# Shaping an antibody Fv against THEM4

An arginine in a loop near the target's N terminus is met by both chains of the starting antibody. The target is acyl-coenzyme A thioesterase THEM4 from Paenibacillaceae, and the binder is an Fv with heavy and light chains. All structures and outcomes here are computed, not measured, and may not reflect real binding.

Target sequence: MDTANGRSRMEHLSEIARNTFWGYVGCELEFMDEKKVIVTLDVREHHLNLIGILHGGVHTTLLDSAMGIIAMAARPGEDVVTSSMNVHFTSPVRIGKVTVIAEILHTSGKTITTQGTLRSADDTLCALATASFRIIEKKA

Starting Fv: VH: QVQLQESGPGLVKPSETLSLTCTVSGFPVSYSSWHWVRQAPGKGLEWLGVIYDEGGTAYNTPFTSRLTISVDTSKNQFSLKLSSVTAADTAVYYCARSLNLALTHWGQGTLVTVSS VL: EIVLTQSPDFQSVTPKEKVTITCRASQSVKDYLHWYQQKPDQSPKLLIKHANTLQSGIPSRFSGSGSGTDFTLTINSLEAEDAATYYCQQSKDDPYTFGQGTKLEIK

Predicted structure:
Amino acid sequence: MDTANGRSRMEHLSEIARNTFWGYVGCELEFMDEKKVIVTLDVREHHLNLIGILHGGVHTTLLDSAMGIIAMAARPGEDVVTSSMNVHFTSPVRIGKVTVIAEILHTSGKTITTQGTLRSADDTLCALATASFRIIEKKA
Amino acid sequence: QVQLQESGPGLVKPSETLSLTCTVSGFPVSYSSWHWVRQAPGKGLEWLGVIYDEGGTAYNTPFTSRLTISVDTSKNQFSLKLSSVTAADTAVYYCARSLNLALTHWGQGTLVTVSS
Amino acid sequence: EIVLTQSPDFQSVTPKEKVTITCRASQSVKDYLHWYQQKPDQSPKLLIKHANTLQSGIPSRFSGSGSGTDFTLTINSLEAEDAATYYCQQSKDDPYTFGQGTKLEIK
């Protein structure tokens, strides 16, 4: 149900995602259209690694999620799965808000190639990723 | 970074139409859900209605015959029109943005007085 | 329409004390229950969404709990700046509704 109770598709997707790993981490969907997706996280102490900076796995969760959403939005009626991802960590992230922006770079056959950037509140680039998604048939 | 600013006349005569505009900056108005909430002097908050990114609306029951919420994408604004006002419609009017069904961003509010 | 009833309506509180505000819904709202703070002559500010999720920039002394019909906002060590009116709000069903508010004042 795309717009249950008249709610937007972004709010509907956020409602479904809230009870998954997305919600456990604390991800927020700020924006989506066919060209880009914006995801945020309020980084708290439990997101940090042993040396007090954002865990690499949390970066990866944010980037995979944002890139997956834009890949899925580009192919309505189909599901996508991550087939590969490469993440470069460029600056440490600490407590505070981070913003991930994801977009599609290329579509060929059943493969969607995306990129994502993760920036801290002062607009410092903290991570950069590319990912490939495979289109699969949606379950009935 | 998303900011909302209400504007419109502060005084409206009884039986006329109250008309307010919310100017949105830092985010496209077409990609979110936008609400109007009011607060009569000394009273609590009252939800009036919402306009969704697909253009659908939902209004609080007492207002379904009098309230219209609309969007102007060219100006990045959304607006409220409340017809046939009385003194009971005197209130501070807030515009707000929802994310994940919570009202995360609020305008500063504008007082509208309904008086002769 | 879902009615939210807050308790207490008003409380005069000493700094550093623990404050508890309750919100009871007339029917289950699951966890679609949110808390707002409103200081005099200011707009409401979202503190907690979905019963227990603390918003960015809100001090950790604020917390929320509950589900279904019974919800609690807690301020563990009251600061003078916390003097305000607090509202719960549900988004489970249209129309969205607010509680009547709880005003906290500093002794």

Residues are numbered sequentially along each chain, not by an antibody scheme. Each variant is made from and compared with the working design, the best so far.

## 1. Light K92Q

Will light K92Q let the binder engage the target more strongly?

Prediction: No, about as strongly, so it is not kept. Light Lys92 in CDR-L3 hydrogen-bonds through its backbone to target Arg7, which glutamine only grazes. Elsewhere, heavy Tyr52 and light Tyr32 gain hydrogen bonds to target Gly6 and Arg18 respectively, while heavy Glu54 loses its bond to target Arg9. These changes may cancel out.

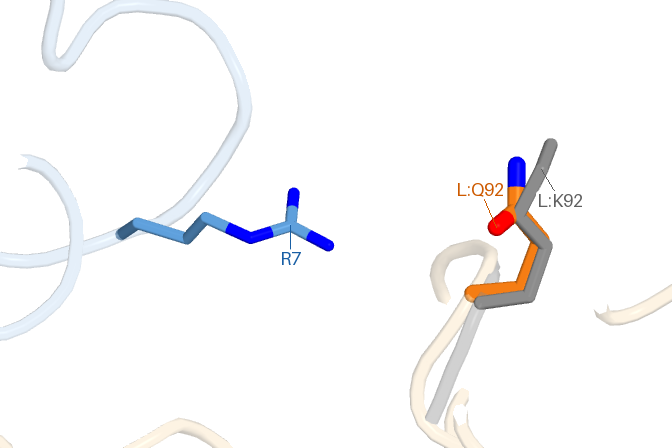
Light K92Q beside target Arg7, with the old side chain gray, the new one orange and the target blue. In every panel, a dashed line is a polar contact in that particular model; the text follows the consensus of the predictions, so the two can differ.

## 2. Light S56N

What does light S56N do to the binder's affinity?

Prediction: It lowers it, and serine stays. Light Ser56 in CDR-L2 just brushes target Asp42 and Arg44, and the asparagine variant cannot be placed reliably. Such faint contacts do not explain the loss.

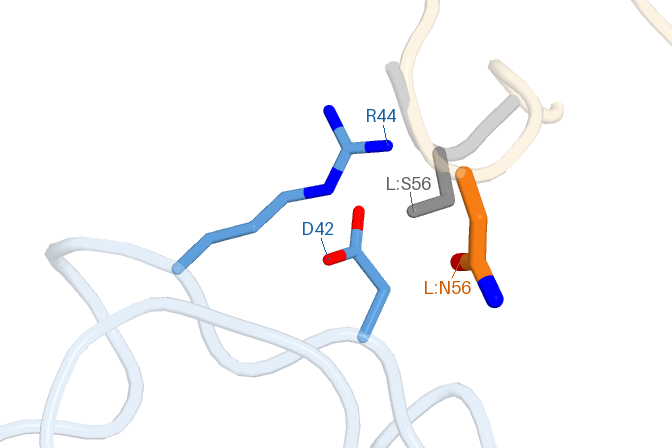
Light S56N with target Asp42 and Arg44.

## 3. Light D31F

With light D31F, would the binder hold the target more firmly?

Prediction: No, less firmly, so aspartate remains. Light Asp31 in CDR-L1 forms a salt bridge with Arg18 on the target's helix. The arrangement with phenylalanine is uncertain, but an uncharged ring cannot supply that pairing, which may account for the decline.

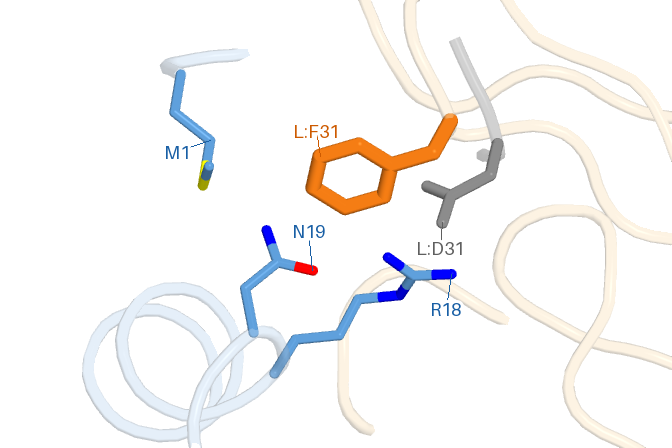
Light D31F with target Met1, Arg18 and Asn19.

## 4. Heavy L101K

How does heavy L101K affect binding?

Prediction: It impairs binding and is set aside. Heavy Leu101 in CDR-H3 rests against target Arg7 and Glu11, whereas the lysine variant has no dependable placement. Although these target residues are charged, their hydrocarbon stems may suit a branched, nonpolar neighbor better than a long, charged one.

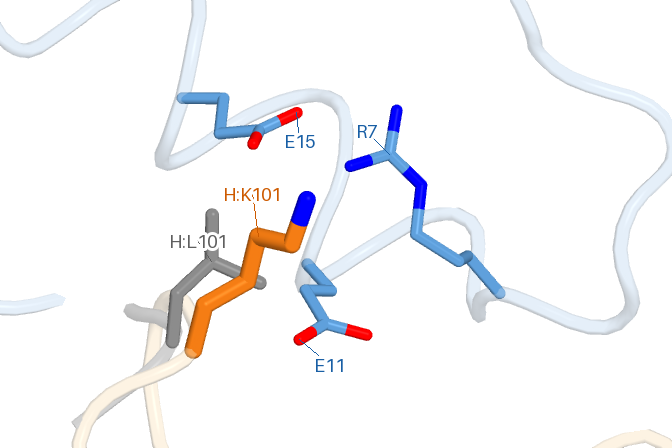
Heavy L101K with target Arg7, Glu11 and Glu15.

## 5. Heavy L101E and light K92Q

Would heavy L101E with light K92Q hurt how the binder sticks?

Prediction: Yes, the pair should hurt, and neither is kept. Heavy Leu101 lies against target Arg7 and Glu11, and the backbone of light Lys92 bonds to the same arginine. Neither new residue can be located with confidence. Since light K92Q alone changes little, the likelier cause is a charge at heavy position 101, though the glutamate is not tested separately.

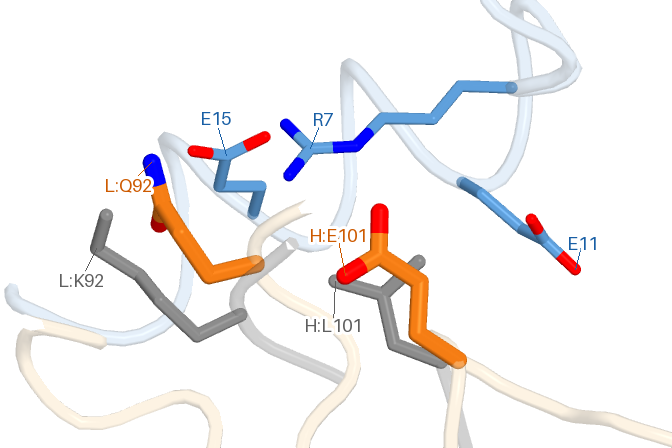
Heavy L101E and light K92Q with target Arg7, Glu11 and Glu15.

## 6. Light Q55P

Could light Q55P weaken the interaction?

Prediction: Yes, it likely weakens it, so glutamine stays. Light Gln55 in CDR-L2 only skims target Arg44, and the fit with proline is unresolved. That contact explains little, but proline restricts the backbone and removes an amide hydrogen, so it may distort the loop.

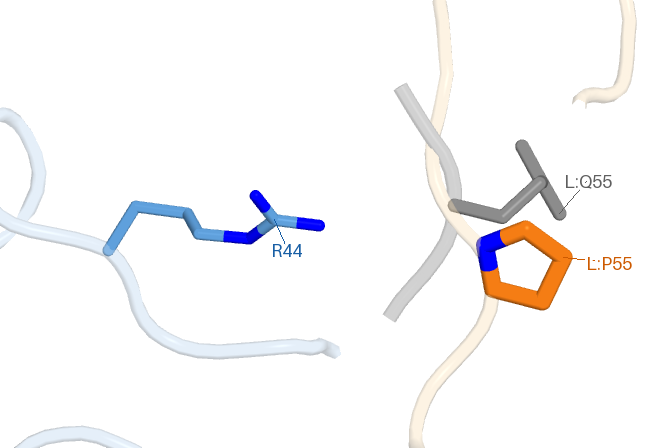
Light Q55P with target Arg44.

## 7. Light Y96V

Will light Y96V make the binder engage more strongly?

Prediction: No, about as strongly, and the working design stands. Light Tyr96 in CDR-L3 makes glancing contact with target Arg7, while the shorter valine has no consistent target partner. The ring apparently contributes little in this design.

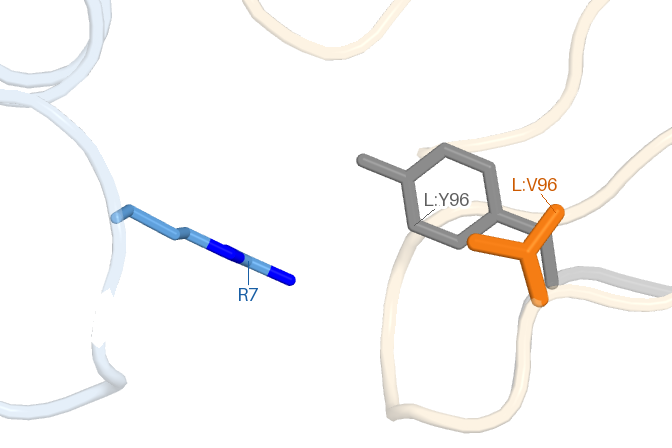
Light Y96V with target Arg7.

## 8. Heavy Y52N

What does heavy Y52N do to affinity for the target?

Prediction: It raises it greatly, and this variant becomes the working design. Heavy Tyr52 in CDR-H2 leans on target Gly6 and Arg7. Asparagine preserves that packing and adds hydrogen bonds to the backbone of target Asn5 and Arg7.

Nearby, heavy Ser33 gains bonds to the backbone of target Gly6 and Ser8, and heavy Val50 settles against that glycine. The hydrogen bonds from heavy Glu54 to target Arg9 and from light Lys92 to target Arg7 are lost. The smaller amide probably lets the target loop come closer, where its exposed backbone can find polar partners.

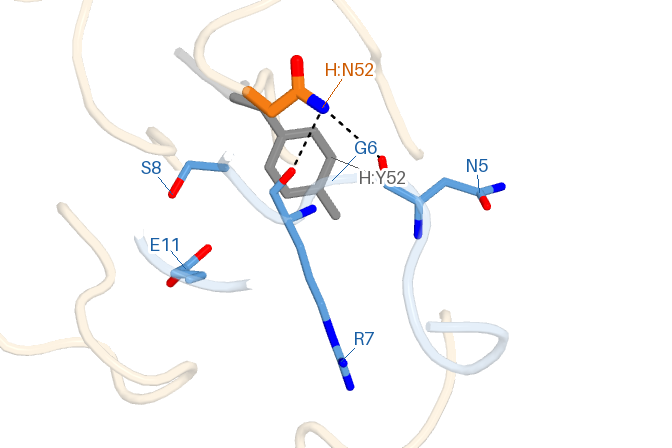
Heavy Y52N with target Asn5, Gly6, Arg7, Ser8 and Glu11.

## 9. Heavy L99H

Given heavy L99H, would the binder hold on more firmly?

Prediction: Yes, more firmly, and the replacement is carried forward. Heavy Leu99 in CDR-H3 sits loosely near target Met10, Glu11, Leu29 and Glu30. Histidine hydrogen-bonds to the backbone of target Leu29, and its own backbone bonds to target Glu11, although heavy Arg97 loses its bond to the backbone of target Glu30. A polar ring seems to suit this spot between helix and strand, offering a bond that leucine's side chain cannot make.

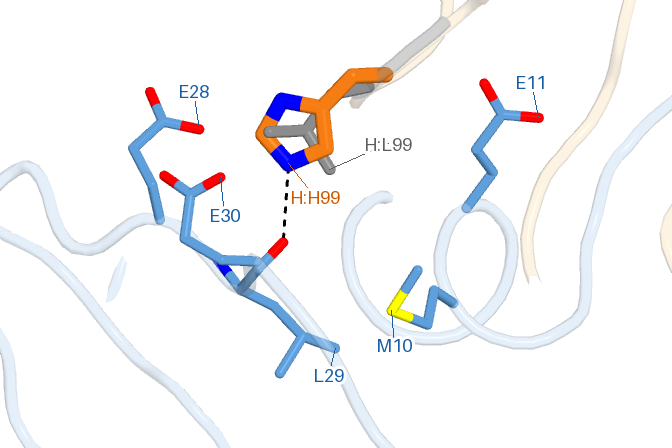
Heavy L99H with target Met10, Glu11, Glu28, Leu29 and Glu30.

## 10. Heavy Y31L and light H50W

How do heavy Y31L and light H50W together affect binding?

Prediction: They enhance binding, and both join the working design. In CDR-H1, heavy Leu31 lies against target Phe31 and Asp33, as tyrosine does. In CDR-L2, light Trp50 takes over histidine's contact with target Arg18. Heavy Leu101 now also reaches target Glu15, while light Leu54 loses its backbone bond to target Arg44.

Tryptophan may give the arginine a broader aromatic face, or leucine may fit the strand more snugly. Neither is tested alone, so neither can take the credit.

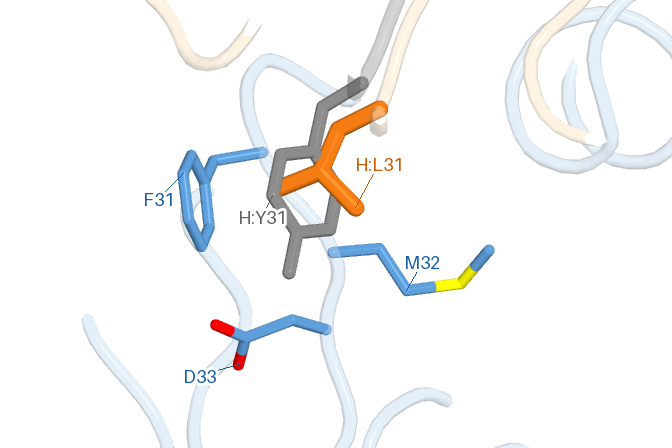
Heavy Y31L with target Phe31, Met32 and Asp33.

## 11. Light S91I

Would light S91I hurt the binder's grip?

Prediction: No, it likely has no real effect, and serine stays. This CDR-L3 position bonds to target Arg7 through its backbone with either side chain. Light Tyr96 gains hydrogen bonds to target Asn5 and Arg7. These perhaps offset the lost links from heavy Asn52 to target Asn5, heavy His99 to target Glu11, and light Lys92 to target Asp2.

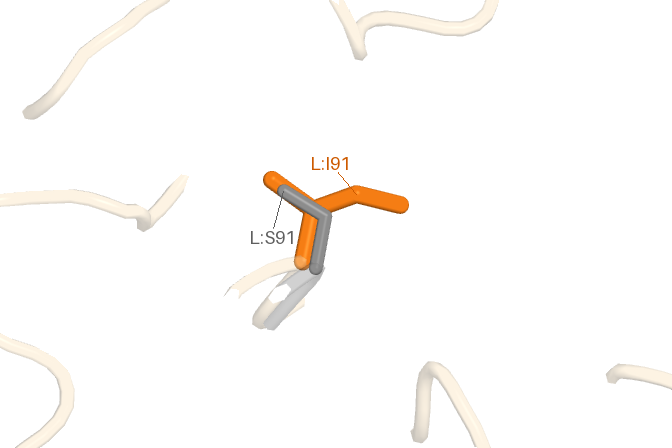
A close-up of light S91I.

## 12. Heavy E54Y

Could heavy E54Y weaken the interaction with the target?

Prediction: Unlikely; it should stay similar, and the replacement is not adopted. In the working design, heavy Glu54 in CDR-H2 rests against target Arg9 and forms a salt bridge with it. Tyrosine keeps only the packing, and the bridge from light Lys92 to target Asp2 also disappears. A ring against arginine may compensate, or these bridges may be worth little.

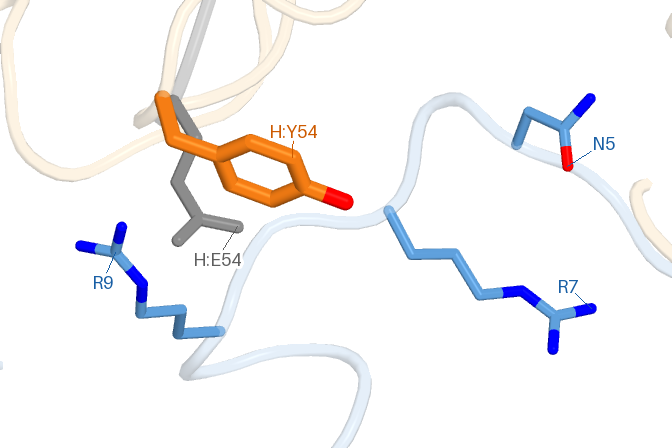
Heavy E54Y with target Asn5, Arg7 and Arg9.

## 13. Light K49N

Will light K49N give stronger engagement?

Prediction: No, about the same, so lysine remains. Light Lys49, a framework residue, forms a salt bridge with target Glu28, while asparagine makes no lasting contact. The bridge seems dispensable, perhaps because water satisfies these charges nearly as well.

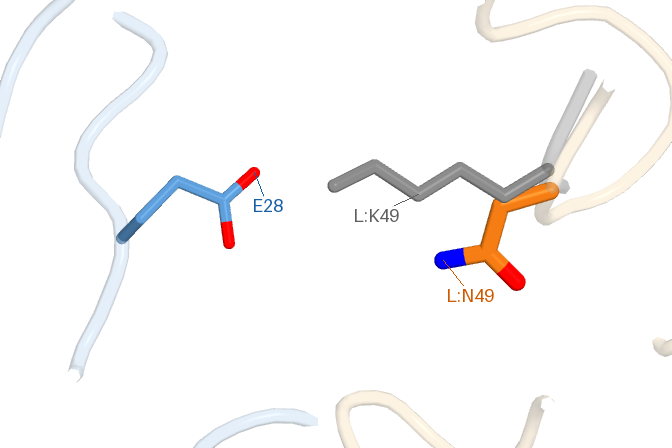
Light K49N with target Glu28.

## 14. Heavy S33L and heavy S98D

What do heavy S33L and heavy S98D do to affinity?

Prediction: They lower it sharply, and both serines stay. Heavy Ser33 in CDR-H1 hydrogen-bonds to the backbone of target Gly6 and Ser8, and heavy Ser98 in CDR-H3 bonds to target Glu11. No trustworthy arrangement emerges for the variant. Leucine lacks a hydroxyl and may crowd the loop, while aspartate may repel the target glutamate. Their effects cannot be separated.

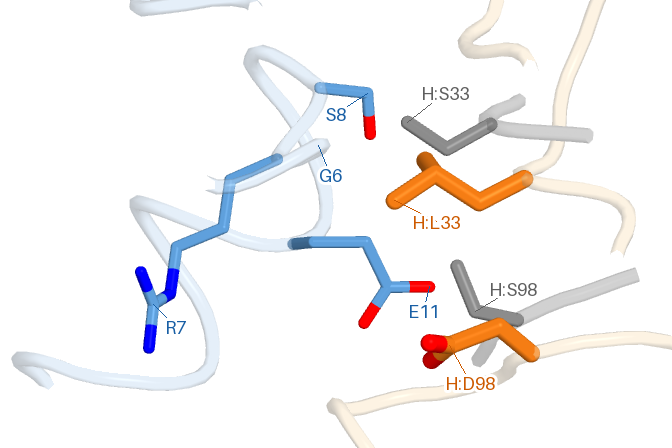
Heavy S33L and S98D with target Gly6, Arg7, Ser8 and Glu11.

## Which design comes out best?

The best design carries heavy Y31L, Y52N and L99H with light H50W. It is predicted to bind far better than the start, and its interface is modelled with confidence.

Final Fv: VH: QVQLQESGPGLVKPSETLSLTCTVSGFPVSLSSWHWVRQAPGKGLEWLGVINDEGGTAYNTPFTSRLTISVDTSKNQFSLKLSSVTAADTAVYYCARSHNLALTHWGQGTLVTVSS VL: EIVLTQSPDFQSVTPKEKVTITCRASQSVKDYLHWYQQKPDQSPKLLIKWANTLQSGIPSRFSGSGSGTDFTLTINSLEAEDAATYYCQQSKDDPYTFGQGTKLEIK

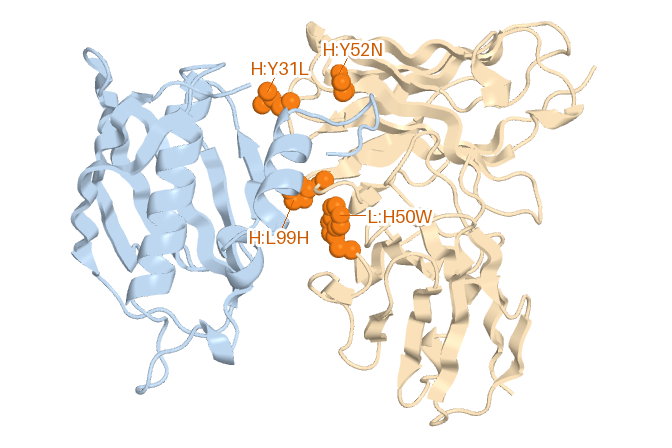
The final complex, with the target pale blue, the binder pale orange and the changed side chains as orange spheres.

## What does this target want from a binder?

Above all, the predictions favor small polar side chains facing the target backbone from Asn5 to Ser8: asparagine at heavy 52, apparently supported by serine at heavy 33. In CDR-H3 they favor heavy His99, linking helix and strand, and nonpolar heavy Leu101 against target Arg7 and Glu11, with heavy Ser98 bonding to that glutamate. Target Arg18 appears to want an acidic partner at light 31. Light Trp50 on that arginine and heavy Leu31 on target Phe31 are favored as a pair.

The predictions argue against a charge at heavy 101, phenylalanine at light 31, proline at light 55, asparagine at light 56, and especially heavy S33L combined with S98D. They tolerate the single replacements tried at heavy 54 and light 49, 91, 92 and 96, even where a salt bridge is lost. Close hydrogen bonding to the target's backbone is the clearest predicted route to a better binder.